The target is a glycosyltransferase 2-like domain-containing protein from Chryseobacterium.

Target sequence: MIKVSILIANYNNGEYFVDCYNSLINQTYYNWEAIIIDDGSTDDSVETIKKIISNDARFKLYENQINEGRGATKRKCVEYAVGEICAYLDPDEALYPEVLEKPVHRYTENVFGACRNGGF

Starting nanobody, numbered sequentially along the chain: EVQLVESGGGLVQTGDSLRLSCAASGSLAGADFTAWFRQAPGKQRELVARVNRDGSTDYADFAKVRFTISRDTAKQTVYLQMSSLRPEDTAVYYCAVLLDHQLYWGQGTQVTVSS

Co-folded model of the target and the binder:
Amino acid sequence: MIKVSILIANYNNGEYFVDCYNSLINQTYYNWEAIIIDDGSTDDSVETIKKIISNDARFKLYENQINEGRGATKRKCVEYAVGEICAYLDPDEALYPEVLEKPVHRYTENVFGACRNGGF
Amino acid sequence: EVQLVESGGGLVQTGDSLRLSCAASGSLAGADFTAWFRQAPGKQRELVARVNRDGSTDYADFAKVRFTISRDTAKQTVYLQMSSLRPEDTAVYYCAVLLDHQLYWGQGTQVTVSS
Repeated sequence: MIKVSILIANYNNGEYFVDCYNSLINQTYYNWEAIIIDDGSTDDSVETIKKIISNDARFKLYENQINEGRGATKRKCVEYAVGEICAYLDPDEALYPEVLEKPVHRYTENVFGACRNGGF
Repeated sequence: EVQLVESGGGLVQTGDSLRLSCAASGSLAGADFTAWFRQAPGKQRELVARVNRDGSTDYADFAKVRFTISRDTAKQTVYLQMSSLRPEDTAVYYCAVLLDHQLYWGQGTQVTVSS
């Protein structure tokens, strides 16, 4: 069963994360993980994200010590993924419940692609 | 703060087995995971396997059948048992640990698989 890695780069958007979180735990497809990297937020994002994800092992939270930029942070998310298919998800976005159940077969889709070998 | 030292790399032939070790100089208590990554020449570093806090394991697809990650918490050591090695497994292998949401890296150990 294909694992999907959801890649979430956060900078000062923790206040919106609860809807993003809920959209993931309500997915009909269950074989996923979420890689969250906080890019040195200056607000209470890290504390908020920690409370929301609590001890859910499907979520991994990483913190950059300083802001490294959105592109570098997204590349780190990919580096840390174990899934075969990756998708970016902004912390202020939410997925419809069936999105992960029907991953696209082409690796050129903007939302989904292979985590390795040029898909992302 | 933790320091990680990898060992066990070397030159082997296709089909050989090799066991990598990663010794931690500090406590791994509370680590979210301990993992092995690899980086082949000219490629992005990629996760090979991780062992999570609860003892569960995750593997990249290329590693699922041939590699086994394990942790000896008494020795503060993480292992990667590699079998049926192929030339495409040639890479520098890095140990990493996620502790207090910070990722700590070792310096790496070279694995070279000749045909």

All structures and binding effects are model predictions and may differ from what experiments would show.

## Variant 1

D58P/Y59F alters two CDR2 residues of the binder: Asp58 rests against target Val82, and Tyr59 grazes it. With both mutations in place, predicted binding falls sharply, so the starting design remains the parent sequence. No reliable binding mode emerges. Proline may distort the backbone, although its effect is not isolated.

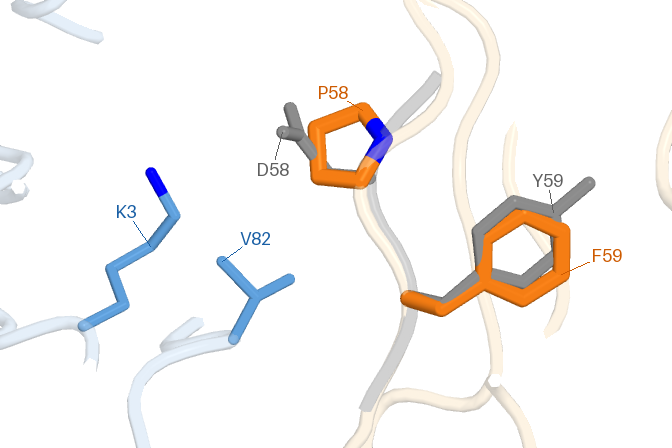
D58P/Y59F overlaid on the parent pose near target Lys3 and Val82, with old side chains gray, new ones orange and target residues blue. Each close-up shows one of several predicted models, with close polar atoms joined by dashes; a bond that most other predictions lack is treated as absent in the text.

## Variant 2

N52S/D58Y/Q102L replaces Asn52, which brushes target Lys60, Asp58 beside target Val82, and CDR3 Gln102, which hydrogen-bonds to target Gln65 and the Glu63 backbone. The variant is predicted to be strongly affinity-reducing and is discarded. Its placement is uncertain, possibly in part because leucine cannot form side-chain hydrogen bonds.

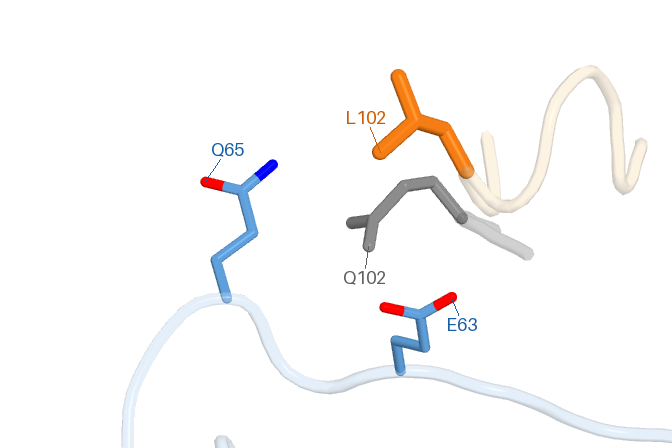
Q102L overlaid on the parent pose, with target Glu63 and Gln65.

## Variant 3

F33V/L98T/L103Y changes three binder residues around target Tyr62. CDR1 Phe33 also contacts target Lys60, and CDR3 Leu103 also contacts target Tyr80. Predicted binding after these mutations is stronger, and the variant becomes the parent sequence.

Val33 only skims target Lys60, while Thr98 and Tyr103 keep their predecessors' partners. Binder Trp105 gains contact with target Tyr80, and Gln102 loses its bond to the target backbone. Added aromatic packing around Tyr80 may explain the gain, but no single mutation can be credited.

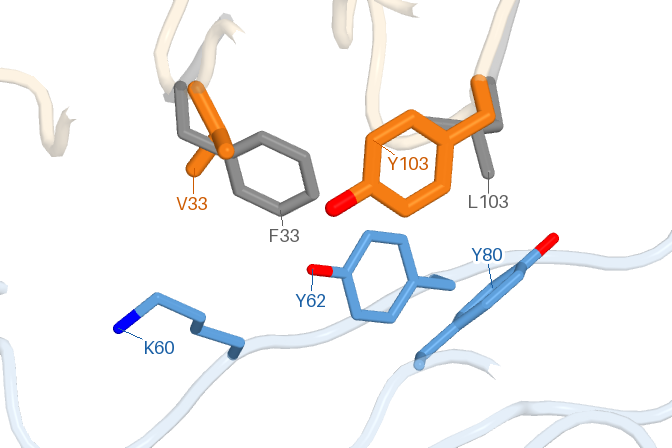
L103Y and F33V with target Lys60, Tyr62 and Tyr80.

## Variant 4

Q102R/Y103L replaces the glutamine hydrogen-bonded to target Gln65 and the tyrosine lying against target Tyr62 and Tyr80. With this pair in place, modelled binding drops steeply, and the parent sequence is kept. Arg102 touches Gln65 without the hydrogen bond, Leu103 reaches only Tyr80, and binder Trp105 loses its Tyr80 contact. Both polar and packing losses may contribute.

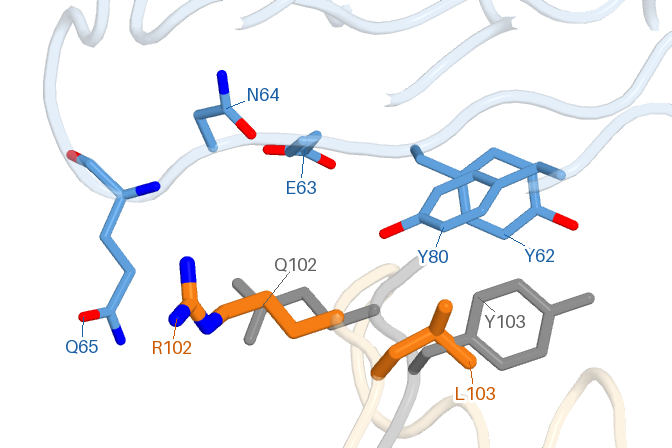
Q102R/Y103L with target Tyr62, Glu63, Gln65 and Tyr80.

## Variant 5

N52R/Y59H alters CDR2 residues in slight contact with target Lys60 and Val82, respectively. The change is computed to reduce affinity greatly and is rejected. No dependable complex is obtained. Arginine may bring unfavorable positive charge near target Lys60 and binder Arg50.

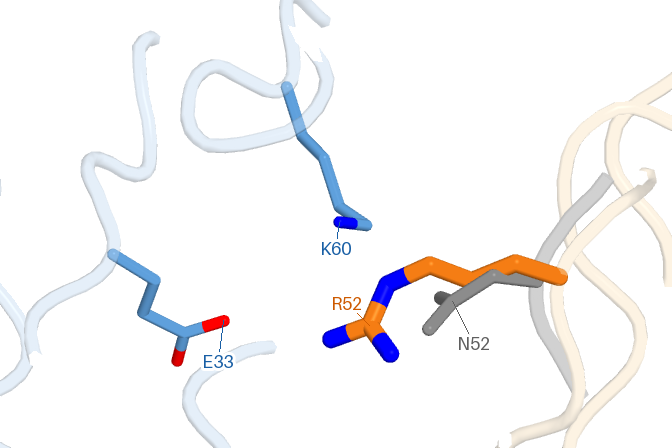
N52R overlaid on the parent pose, with target Glu33 and Lys60.

## Variant 6

V33Y/Y103L replaces the valine that skims target Lys60 and the tyrosine against target Tyr62 and Tyr80. Binding after these mutations is predicted to be stronger, and the parent sequence now carries F33Y/L98T relative to the start.

Binder Tyr33 lies against target Lys60 and Tyr62 and hydrogen-bonds to the Leu61 backbone, while Leu103 contacts both target tyrosines. Binder Arg50 gains a hydrogen bond to target Tyr62, although binder Asp58 now sits near the like-charged target Glu33. Target Glu79 gains contact with framework Gln44 but loses Phe37 and its salt bridge to Arg45. Since Y103L also occurs in variant 4, the ring and hydroxyl of Tyr33 are a plausible, though not isolated, source of the gain.

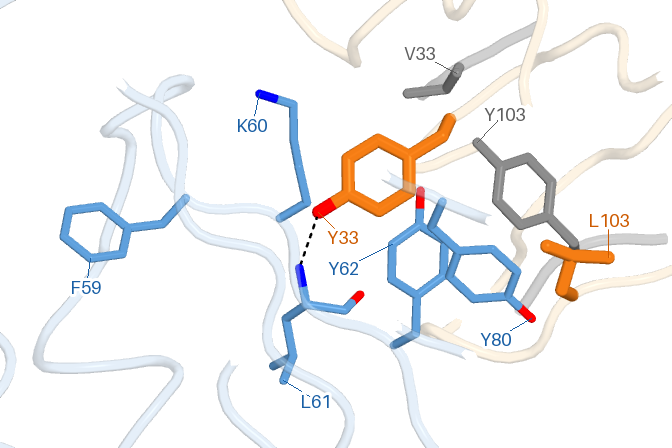
V33Y/Y103L with target Lys60, Leu61, Tyr62 and Tyr80.

## Variant 7

R50G/H101S/L103N alters CDR2 and CDR3. Arg50 forms a salt bridge with target Glu33 and hydrogen-bonds to Tyr62 and the Tyr80 backbone. His101 contacts target Lys50 and bonds to the Leu61–Glu63 strand, and Leu103 meets target Tyr62 and Tyr80. With these mutations in place, predicted binding falls sharply, and none is retained. The binder has no well-defined position, plausibly because charge pairing and packing are removed together.

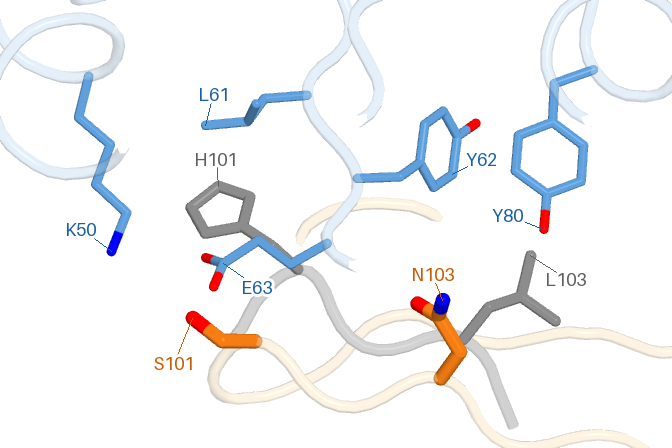
H101S/L103N overlaid on the parent pose, with target Lys50, Leu61, Tyr62, Glu63 and Tyr80.

## Variant 8

R50Q/D58N neutralizes two binder residues that form salt bridges, Arg50 with target Glu33 and Asp58 with target Lys60. The variant is predicted to be strongly affinity-reducing and is dropped. No credible pose results, suggesting that amides cannot substitute for this pair of charges.

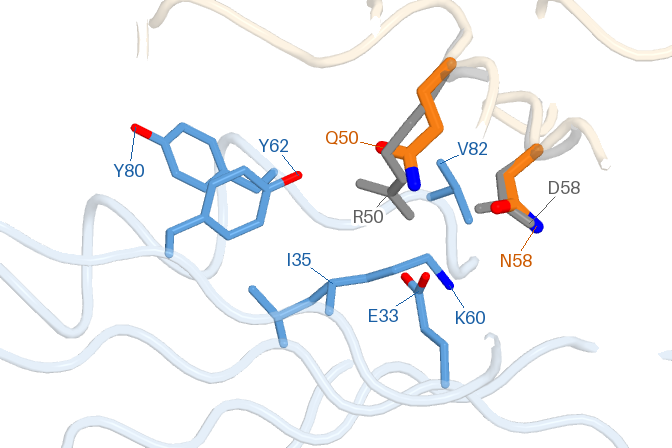
R50Q/D58N overlaid on the parent pose, with target Glu33, Lys60 and Val82.

## Variant 9

R50Y/L103F puts aromatic rings in place of the arginine paired with target Glu33 and the leucine against target Tyr62 and Tyr80. Computed binding afterward is much weaker, and the parent sequence stands. The pose is unresolved; loss of the salt bridge is a likely contributor.

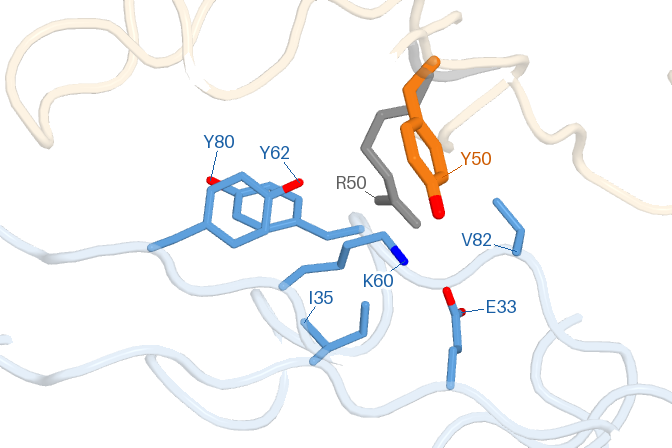
R50Y overlaid on the parent pose, with target Glu33, Lys60, Tyr62 and Tyr80.

## Variant 10

S56T/D100A changes peripheral binder residues that graze target Ala57 and Glu63, respectively. With both in place, predicted binding falls steeply, and neither is kept. Thr56 has no stable contact, Ala100 still grazes Glu63, and binder Arg45 regains its salt bridge to target Glu79. These contacts do not explain the loss.

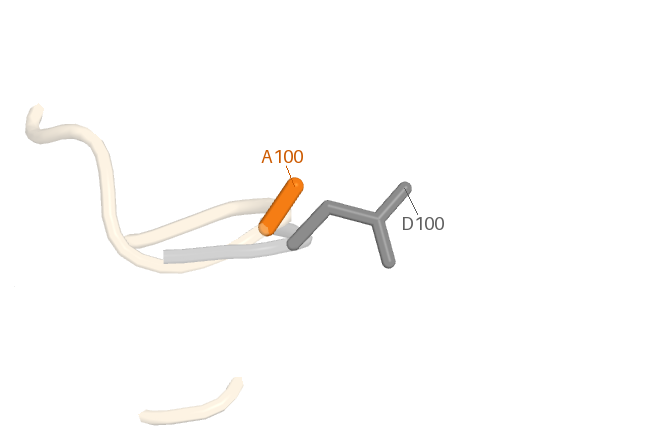
D100A, with no target residue near enough to draw.

## Variant 11

R50G/Y59D removes the side chain paired with target Glu33 and replaces the tyrosine brushing target Val82. The change is modelled as strongly affinity-reducing and is discarded. The binder cannot be placed reliably, perhaps because glycine supplies none of arginine's side-chain interactions.

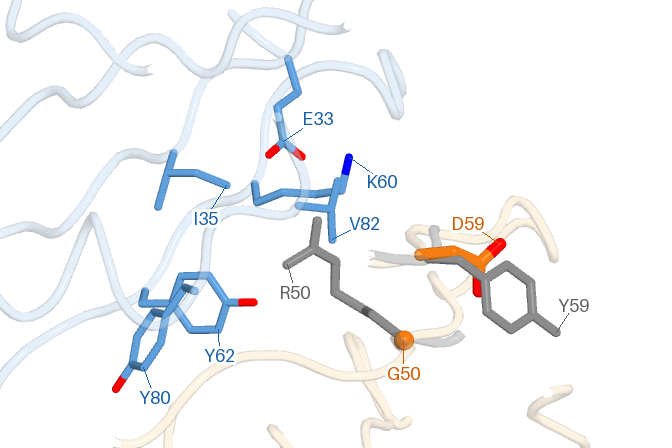
R50G/Y59D overlaid on the parent pose, with target Glu33, Tyr62 and Val82.

## Variant 12

R50K/D58S exchanges the salt-bridge partners of target Glu33 and Lys60 for lysine and serine. Predicted binding after the exchange is much weaker, leaving the parent sequence unchanged. No convincing pose is found. Lysine may not reproduce arginine's branched hydrogen bonding, but losing Asp58 could equally be responsible.

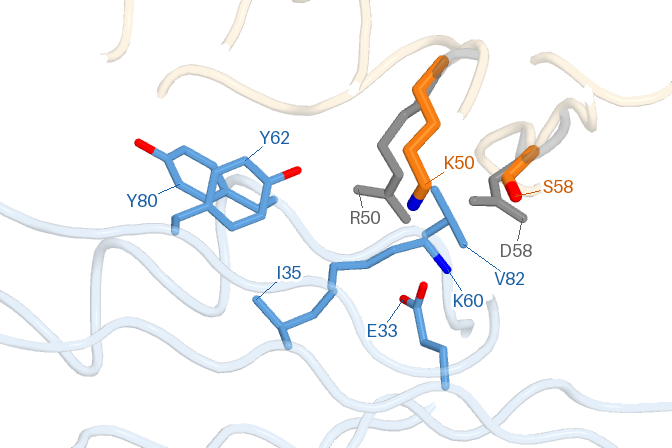
R50K/D58S overlaid on the parent pose, with target Glu33, Lys60, Tyr62 and Tyr80.

## Variant 13

N52S/Y59M/T98V alters two residues lightly touching target Lys60 and Val82, plus the threonine against target Tyr62. With all three in place, computed binding drops sharply, and the variant is rejected. The binder adopts a different pose: Val98 meets target Pro97 and Glu98, Met59 grazes target Tyr30, and Ser52 has no stable partner. The cause of the shift is unclear.

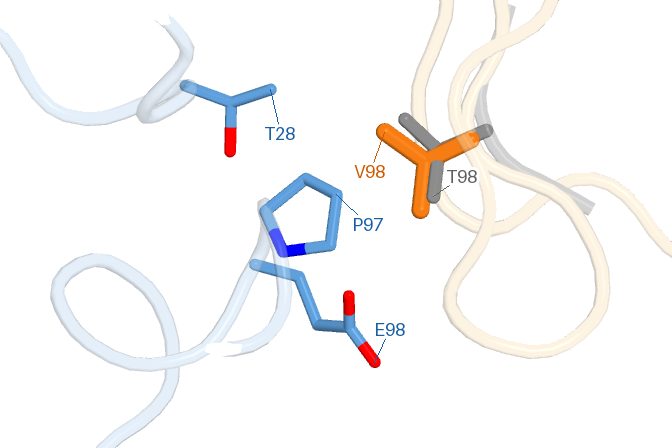
T98V with target Thr28, Pro97 and Glu98, the parent binder overlaid on the new pose.

## Variant 14

G30N/H101N changes a CDR1 glycine without steady contacts and the histidine lying against target Lys50 and the Leu61–Glu63 strand. The variant is predicted to reduce affinity greatly and is not retained. Asn30 remains unengaged. Asn101 keeps the backbone pairing with target Glu63 and adds a hydrogen bond to it, but loses the Lys50 contact and the Leu61 backbone bond. This suggests that the histidine ring fits the site better.

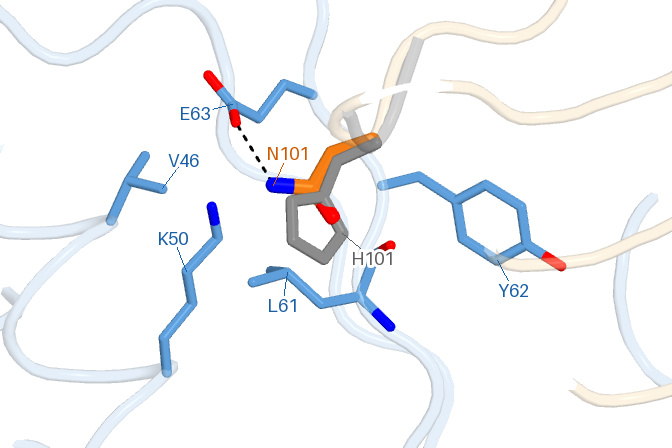
H101N with target Lys50, Leu61, Tyr62 and Glu63.

## Variant 15

Y33L/Y59R/T98Q replaces the tyrosine bonded to the target Leu61 backbone, the tyrosine grazing target Val82 and the threonine on target Tyr62. Modelled binding afterward is far weaker, so the parent sequence is kept.

Leu33 contacts target Tyr62 and Tyr80, Gln98 hydrogen-bonds to target Tyr80 and the Glu63 backbone, and Arg59 stays marginal. Binder Arg45 regains its salt bridge, but Gln44 and Leu47 lose bonds to the backbone of target Arg75 and Glu79. The lost backbone bonds may outweigh the new contacts.

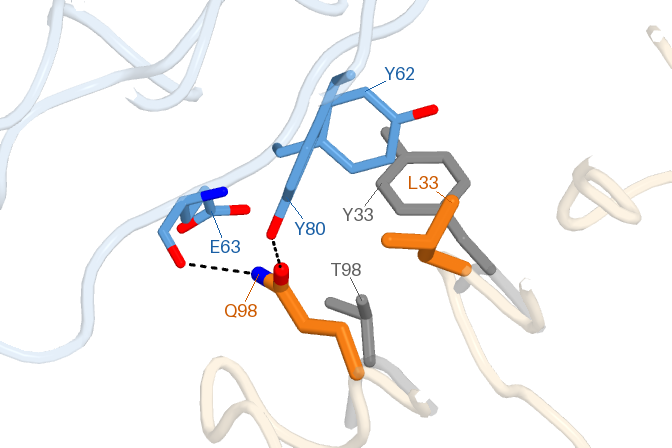
Y33L/T98Q with target Tyr62, Glu63 and Tyr80, the parent binder overlaid on the new pose.

## Variant 16

D58Q/Y59F neutralizes the aspartate paired with target Lys60 and removes the hydroxyl from the tyrosine near target Val82. With this pair in place, predicted binding falls greatly, and both mutations are dropped. No reliable complex emerges, consistent with a role for the charge, the hydroxyl or both.

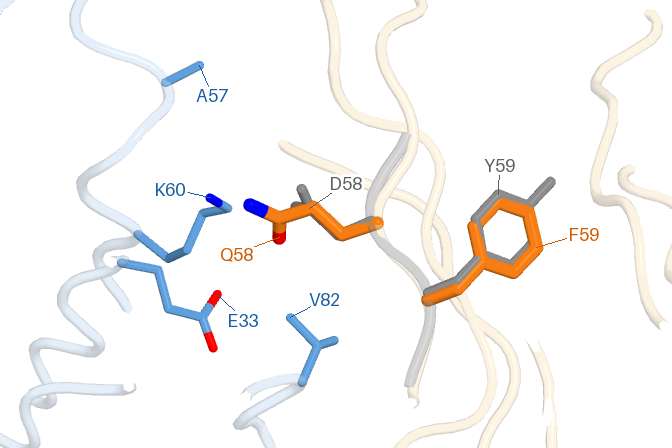
D58Q/Y59F overlaid on the parent pose, with target Glu33, Lys60 and Val82.

## Variant 17

Y33F/Q102P changes two residues that hydrogen-bond to the target backbone, at Leu61 and Glu63, respectively. The variant is computed to be strongly affinity-reducing and is discarded. Its pose is uncertain. Neither new side chain can form those bonds, and proline may also distort CDR3.

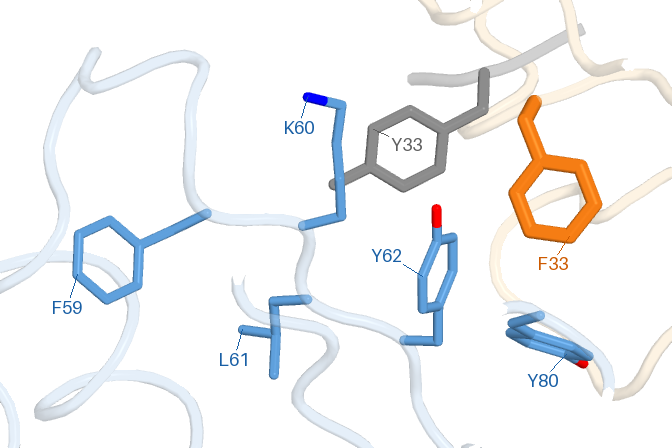
Y33F with target Lys60, Leu61, Tyr62 and Tyr80.

## Final design and target preferences

Variant 6 is the best design overall. It carries F33Y/L98T and is predicted to bind far better than the starting nanobody, with a confidently modelled interface.

Final sequence: EVQLVESGGGLVQTGDSLRLSCAASGSLAGADYTAWFRQAPGKQRELVARVNRDGSTDYADFAKVRFTISRDTAKQTVYLQMSSLRPEDTAVYYCAVTLDHQLYWGQGTQVTVSS

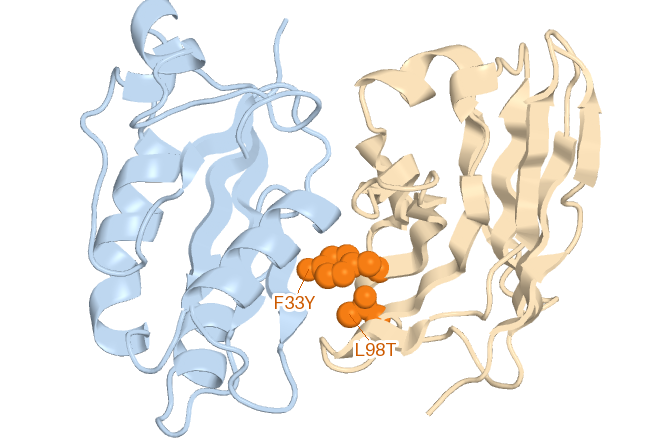
The final complex, with the target pale blue, the binder pale orange and the F33Y/L98T side chains as orange spheres.

The predictions favor a binder that hydrogen-bonds to the target's Leu61–Glu63 backbone while covering target Tyr62 and Tyr80. On the binder, Tyr33, His101 and Gln102 supply those bonds, with compact Thr98 and hydrophobic Leu103 providing packing. Binder Arg50 and Asp58 complement the charges of target Glu33 and Lys60. Framework Phe37, Gln44, Glu46 and Leu47 extend the interface across target Arg75, Glu79, Tyr80 and Arg116.

Because every variant combines mutations, preferences at individual positions remain inferences. The predictions disfavor replacing binder Arg50, Asp58, His101 or Gln102, giving up tyrosine at position 33, or introducing proline at 58 or 102. Light contact is no assurance that a position is free to vary, since every variant altering binder Asn52 or Tyr59 is also predicted to bind much more weakly.